# Designing a nanobody against the KorC repressor

The target is the KorC repressor protein from Halopseudomonas xinjiangensis.

Target sequence: MEIPPPYTPKQAYVPTVSLLPYDGGWQAPDREAVRAVLTKAKLDPRLASDFLGVSRKEVNRWTTGEGDVPFACWALLCWRAGVGFTEVWW

Starting nanobody, numbered sequentially: QVQLQESGGGLVQAGGSLRLSCAASGSISSVDDMGWYRQAPGKEREQVAGIYGDGIIDYADSVKGRFTISRDNDTVYLQMNSLKPEDTAVYYCAATSFDANSPDGFTDYWGQGTQVTVSS

Structure prediction before any mutation:
Amino acid sequence: MEIPPPYTPKQAYVPTVSLLPYDGGWQAPDREAVRAVLTKAKLDPRLASDFLGVSRKEVNRWTTGEGDVPFACWALLCWRAGVGFTEVWW
Amino acid sequence: QVQLQESGGGLVQAGGSLRLSCAASGSISSVDDMGWYRQAPGKEREQVAGIYGDGIIDYADSVKGRFTISRDNDTVYLQMNSLKPEDTAVYYCAATSFDANSPDGFTDYWGQGTQVTVSS
């Protein structure tokens, strides 16, 4: 296995499937989308853990791609960042 | 930009100890999180330990109680005790910076890796 090159996050878009209701075909976003939404929300990982009431370990897993962000956490992050919630979700 | 240089790898007998060091240089004022990853042949890279800017420390379950991460200014250390052949891998130092006012937000940095080999 090669040594991976240095990774610079792209200016990522938020996948539309991650903005669906949970029972409407929702899929968790990738780490690039998580990082983009955190950046737009002005939340570093520590502030995100405080905002969401989850451990810093869980936020780190999401930002590195080692685990999927749960739907409820993602919905709150998107809301905080002004993504996917302009008036009415459904 | 940030550059990371690992040192301290080598060959050791099972039950032994090694101490890895990772020196950061360059524009390091923005680096909040640092840690160690490892990759054994034929396996996925895994986080071994992380030390975050708020002082939180995290370990992989497989190394808890045996490995200790610490940080002194711009150098991060990994003390590895009670080494097992299963710990044989290339160990990489990693760092992440976060700047909410930058379009890139997050930037990852990786060292070149240092080989740790634990013989039975």

All structures and binding outcomes here were predicted by computation, and none was measured in an assay.

## Aromatic and acidic positions across the CDRs

Design 1 made three changes in the binder's CDR3: F98W, T107F and D108M. F98 had rested against target T39, L43, D44 and P45, D108 had formed salt bridges with target R31 and R35, and T107 had no stable contact. Predicted affinity was far lower than for the starting sequence, which remained the baseline. No reliable pose emerged. Crowding at 98 or the lost charge at 108 could be responsible, but the effects could not be separated.

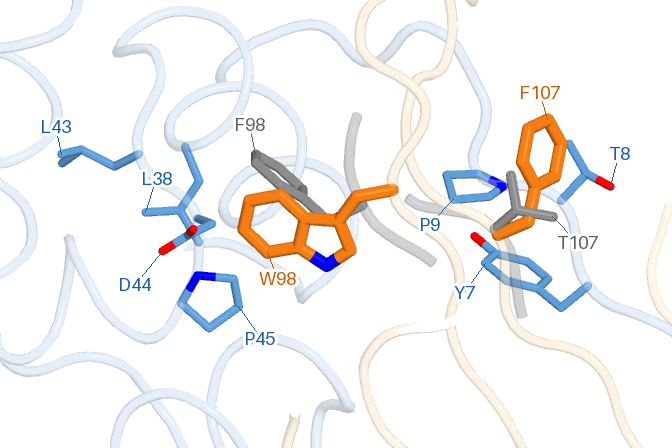
F98W and T107F overlaid on the baseline pose near target L38, L43, D44 and P45, with old side chains gray, new ones orange and target residues blue. Dashes in these pictures mark polar contacts in a single prediction; the description keeps to bonds found in a majority of the models.

Design 2 tested D54Y in CDR2, where the aspartate had paired with target R56. It came out far behind in the prediction and could not be placed with confidence. Tyrosine is bulky and neutral, so it probably could not replace a short acid beside an arginine.

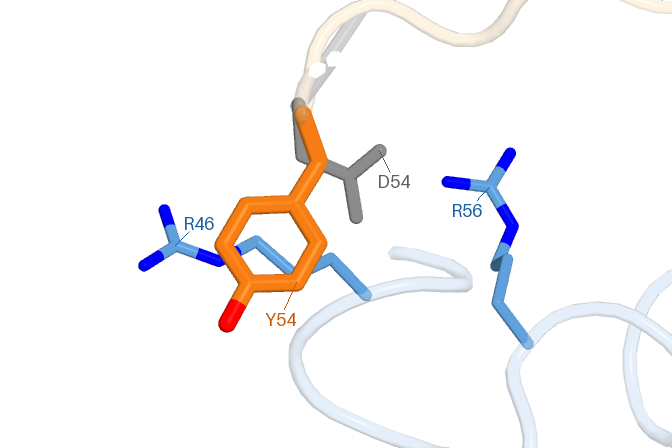
D54Y overlaid on the baseline pose, with target R46 and R56.

Design 3 introduced D104Y at a CDR3 position with no lasting target contact. Predicted affinity was essentially unchanged, and the baseline stood. The new ring lay against target P9, a contact that apparently added little overall.

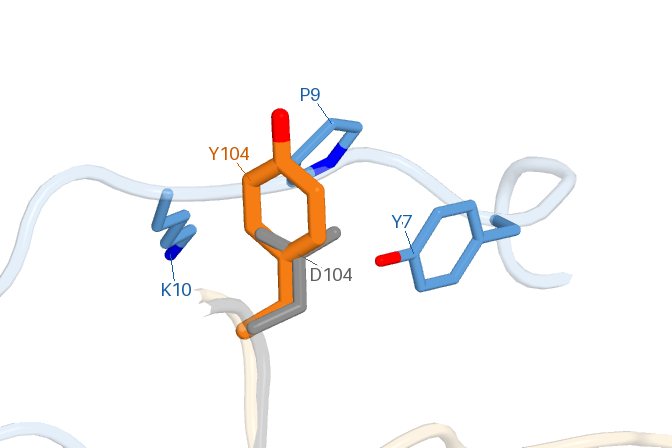
D104Y with target Y7, P9 and K10.

In design 4, D33E lengthened a CDR1 acid that had formed a salt bridge with target R56. Predicted affinity fell sharply, and the pose became uncertain. Because the charge was preserved, the extra methylene probably put the carboxylate in a less suitable place.

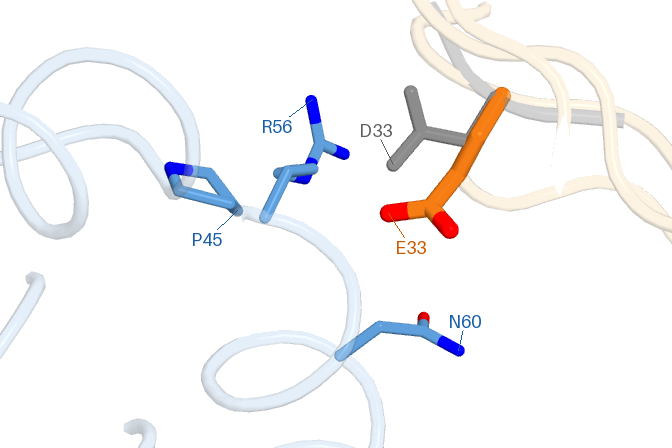
D33E overlaid on the baseline pose, with target P45, R56 and N60.

Design 5 combined Y52W in CDR2 with F98Y. Y52 had leaned on target R56 and N60, and F98 on the patch around target L43. The pair came out far behind in the prediction, without a dependable pose. A larger ring at 52 or a buried hydroxyl at 98 may have fitted poorly.

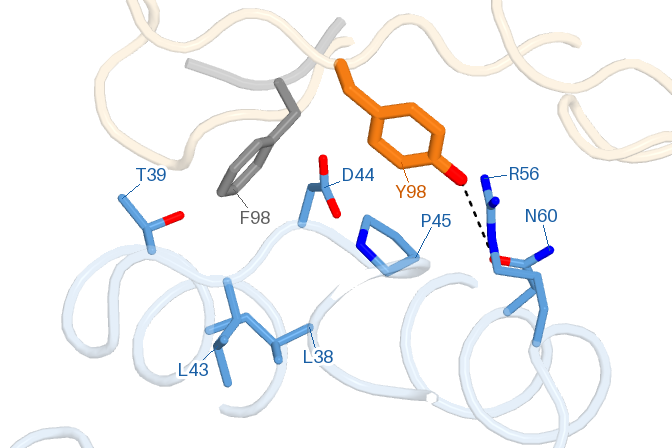
F98Y, with target L38, T39, L43, D44, P45, R56 and N60.

Design 6 shortened three side chains through Y52S, D58G and T107S. Y52 had touched target R56 and N60, D58 in CDR2 had packed and paired with target K57, and T107 had no steady partner. Predicted affinity was much lower, with no convincing complex, so the starting sequence was still the baseline. Losing the K57 salt bridge was one plausible cause, although D58G was not tested alone.

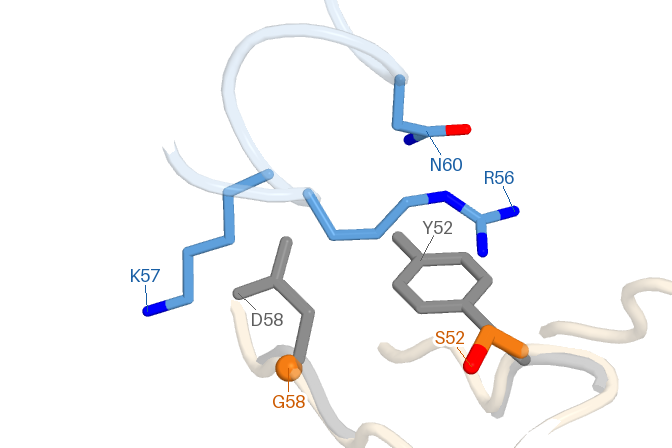
Y52S and D58G overlaid on the baseline pose, with target R56, K57 and N60.

## The middle of CDR3 and the flank of CDR2

Design 7 carried P103T, replacing a CDR3 proline that had no regular contact with the target. The prediction put it level with the baseline, and it was not kept. T103 grazed target T39, and binder D104 gained a backbone hydrogen bond to that residue. The flexibility introduced by removing proline may have offset that gain.

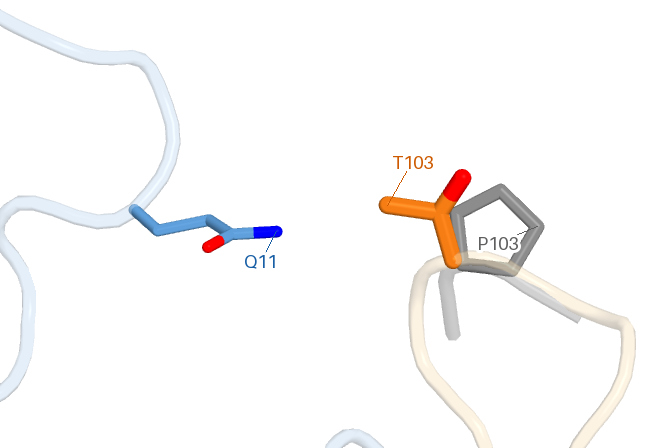
P103T with target Q11.

Design 8 paired I56V in CDR2 with S102L in CDR3. I56 had made no stable contact, and S102 had only brushed target T39. This design came out ahead in the prediction and became the baseline. Neither new side chain gained a contact, but the pose shifted: binder D104 now lay against target K10, and binder G105 made a backbone hydrogen bond to T39. The benefit therefore seemed indirect and could not be assigned to either change.

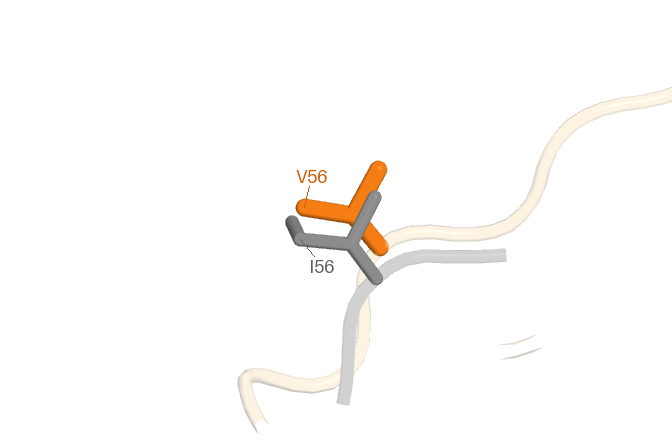
I56V, with no target residue near enough to be drawn.

Design 9 made the changes P103E and T107V. P103 had by then been lightly touching target K10 and T39, while T107 still had no steady partner. Predicted affinity dropped steeply, no trustworthy pose was found, and both changes were discarded. The old contacts did not explain so large a loss.

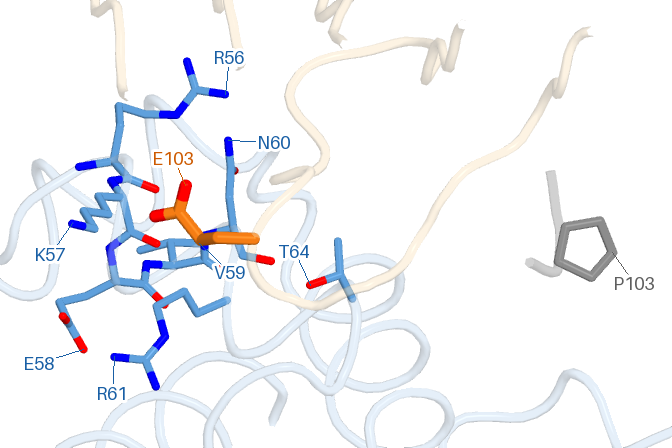
P103E overlaid on the baseline pose, with target residues including R56, K57, N60 and R61.

Design 10 combined Y52F, P103R, D104Y and D108E. Y52 had packed against target R56 and N60 and hydrogen-bonded to the latter, and P103 had skimmed target K10 and T39. D104 had paired with K10 while lying near the like-charged target E32, and D108 had bridged target R31 and R35. The design finished far behind in the prediction and lacked a reliable pose. Several polar interactions were removed or altered together, leaving no single change to blame.

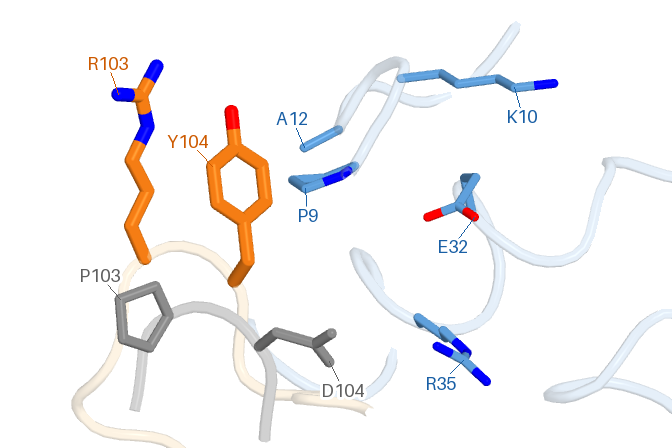
D104Y and P103R with target P9, K10, A12, E32 and R35.

Design 11 tested F98L alone, replacing the ring that sat on target T39, L43 and D44. Predicted affinity was far lower, and the binder had no well-defined placement. Leucine kept the hydrophobic character, so this patch probably needed the size and flat shape of phenylalanine. The earlier tryptophan and tyrosine designs were consistent with a close fit here.

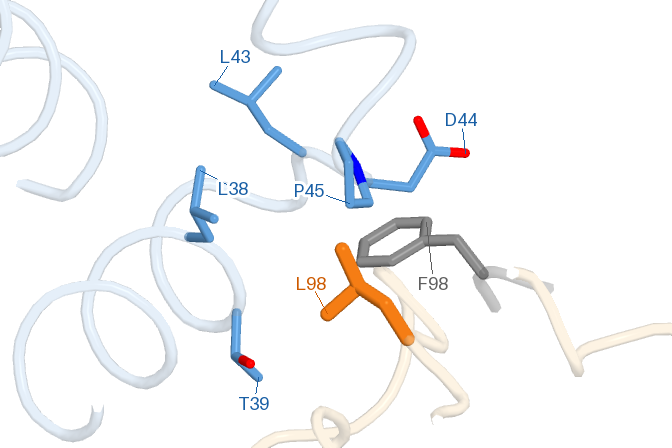
F98L with target L38, T39, L43, D44 and P45.

Design 12 brought together I57L in CDR2 and S97T, N101D and P103E in CDR3. Of the old residues, only P103 had reached the target, faintly, at K10 and T39. Predicted affinity was higher, and all four changes entered the baseline. E103 just touched T39, and the other three made no stable contact. Binder D104 stopped packing against K10, and binder K64 came near the like-charged target K57.

These contacts did not account for the gain, though added negative charge may have suited a site rich in arginine and lysine. P103E was tolerated here, so the loss in design 9 probably involved T107V or the different neighbouring residues.

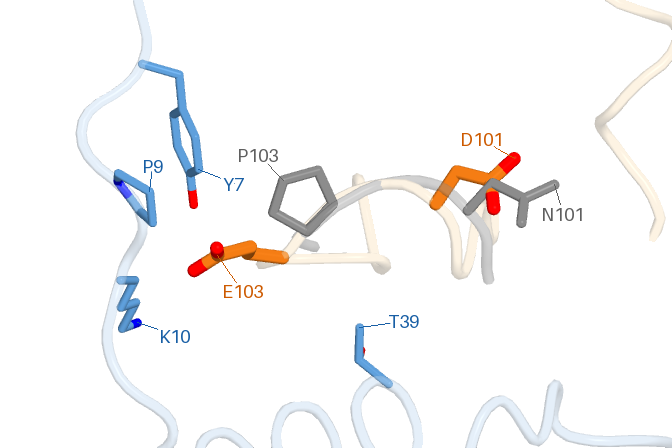
P103E and N101D with target Y7, P9, K10 and T39.

## The loops around target R56, and CDR3 near target T39

Design 13 introduced D32S in CDR1 with Y52G and G53N in CDR2. D32 had no lasting contact, Y52 had lain on target R56 and N60 with a hydrogen bond to N60, and G53 had grazed R56. The prediction placed this design ahead, making it the new baseline. G52 barely reached R56, but S32 formed a backbone hydrogen bond with that arginine and N53 also hydrogen-bonded to it.

Removing the ring may have let these small polar residues close around R56, although no change was isolated. Tyrosine at 52 was evidently dispensable in this setting, and the earlier losses involving that position may have come from the accompanying changes.

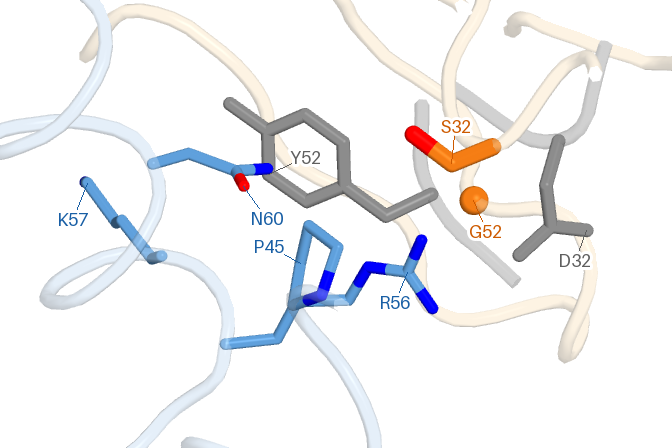
Y52G and D32S with target P45, R56, K57 and N60.

Design 14 tested D33Y, removing an aspartate that had paired with target R56 and hydrogen-bonded to target N60. Predicted affinity was much lower, and the baseline was retained. Y33 settled against target N60 and T64, and binder S32 lost its backbone bond to R56. New contacts, including binder Q47 with target E66 and binder D58 with target R61, did not compensate. Taken with D33E, this suggested that position 33 needed both the charge and the short reach of aspartate.

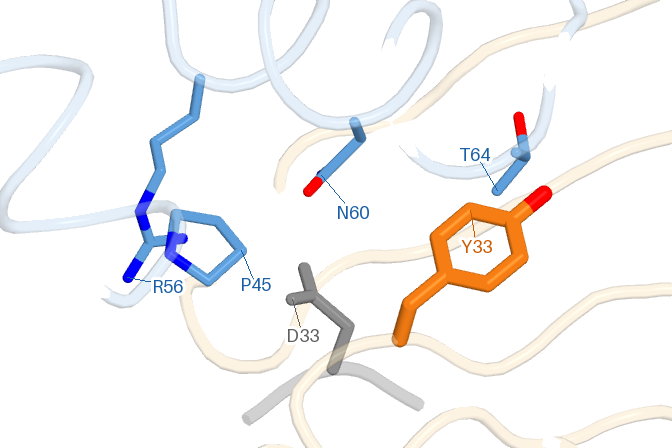
D33Y with target P45, R56, N60 and T64.

Design 15 combined D54Y with T107M. D54 had been packed against target R46 and R56, with a salt bridge to R56, whereas T107 had no stable contact. The design came out far behind in the prediction, with no credible pose, and was dropped. D54Y alone had done the same in design 2, so losing that acid was probably sufficient.

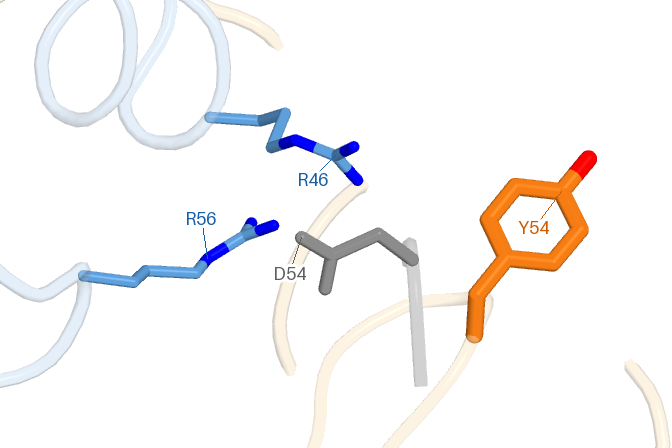
D54Y overlaid on the baseline pose, beside target R46 and R56.

Design 16 made the single change D104H, where the aspartate had been only just touching target T39. Predicted affinity rose, and the change was kept. H104 had no steady target contact, but binder F98 gained one with target L38. The histidine may have helped indirectly, by altering how CDR3 seated its phenylalanine.

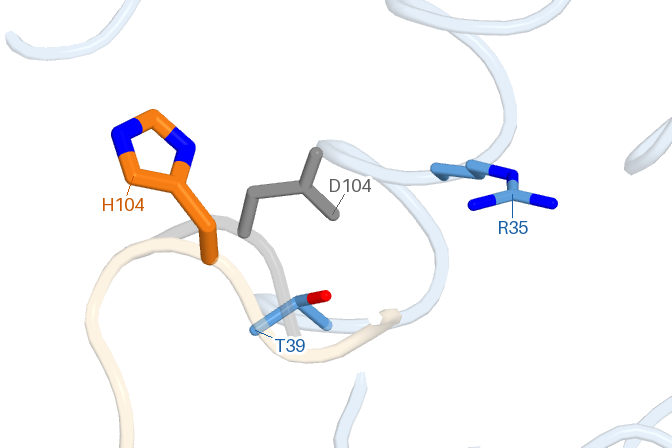
D104H with target R35 and T39.

## What the target wants from a binder

Design 16 was the best overall, with a confidently modelled interface and a predicted affinity far higher than at the start. It carried D32S, Y52G, G53N, I56V, I57L, S97T, N101D, S102L, P103E and D104H.

Final sequence: QVQLQESGGGLVQAGGSLRLSCAASGSISSVSDMGWYRQAPGKEREQVAGIGNDGVLDYADSVKGRFTISRDNDTVYLQMNSLKPEDTAVYYCAATTFDADLEHGFTDYWGQGTQVTVSS

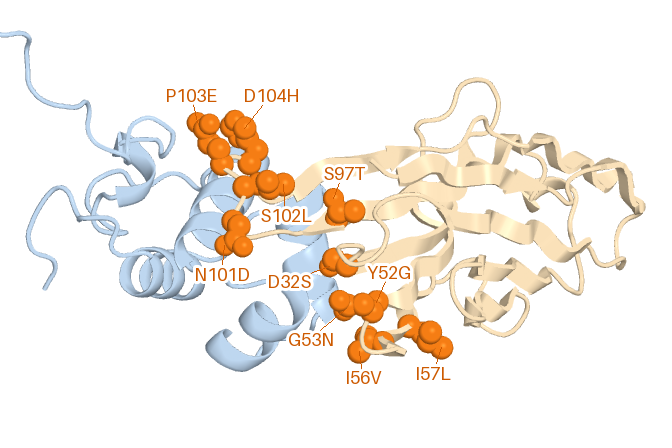
The final complex, with the target pale blue, the binder pale orange and side chains that differ from the start as orange spheres.

The predictions favor short acids and small polar residues around target R56. Binder D33 and D54 supplied salt bridges, S32 and N53 supplied hydrogen bonds, and V56 packed alongside, with glycine at 52. They also favor keeping binder D58 opposite target K57 and binder D108 opposite target R31 and R35, although those acids were changed only in combinations.

In CDR3, the predictions favor phenylalanine at 98, against target L38, T39, L43 and D44. Binder F106 covered target R35, L38, P45 and T63, binder A100 met target K42, and binder G105 made a backbone hydrogen bond to T39, but these three were never varied. Positions 101 to 104 accepted more variety and seemed to act indirectly.

The changes to avoid, on these predictions, are glutamate or tyrosine at 33, tyrosine at 54, and leucine at 98. Larger aromatics at 98 and replacements of T107 also call for caution, since they appeared only in designs that fell far behind in the prediction, though always alongside other changes.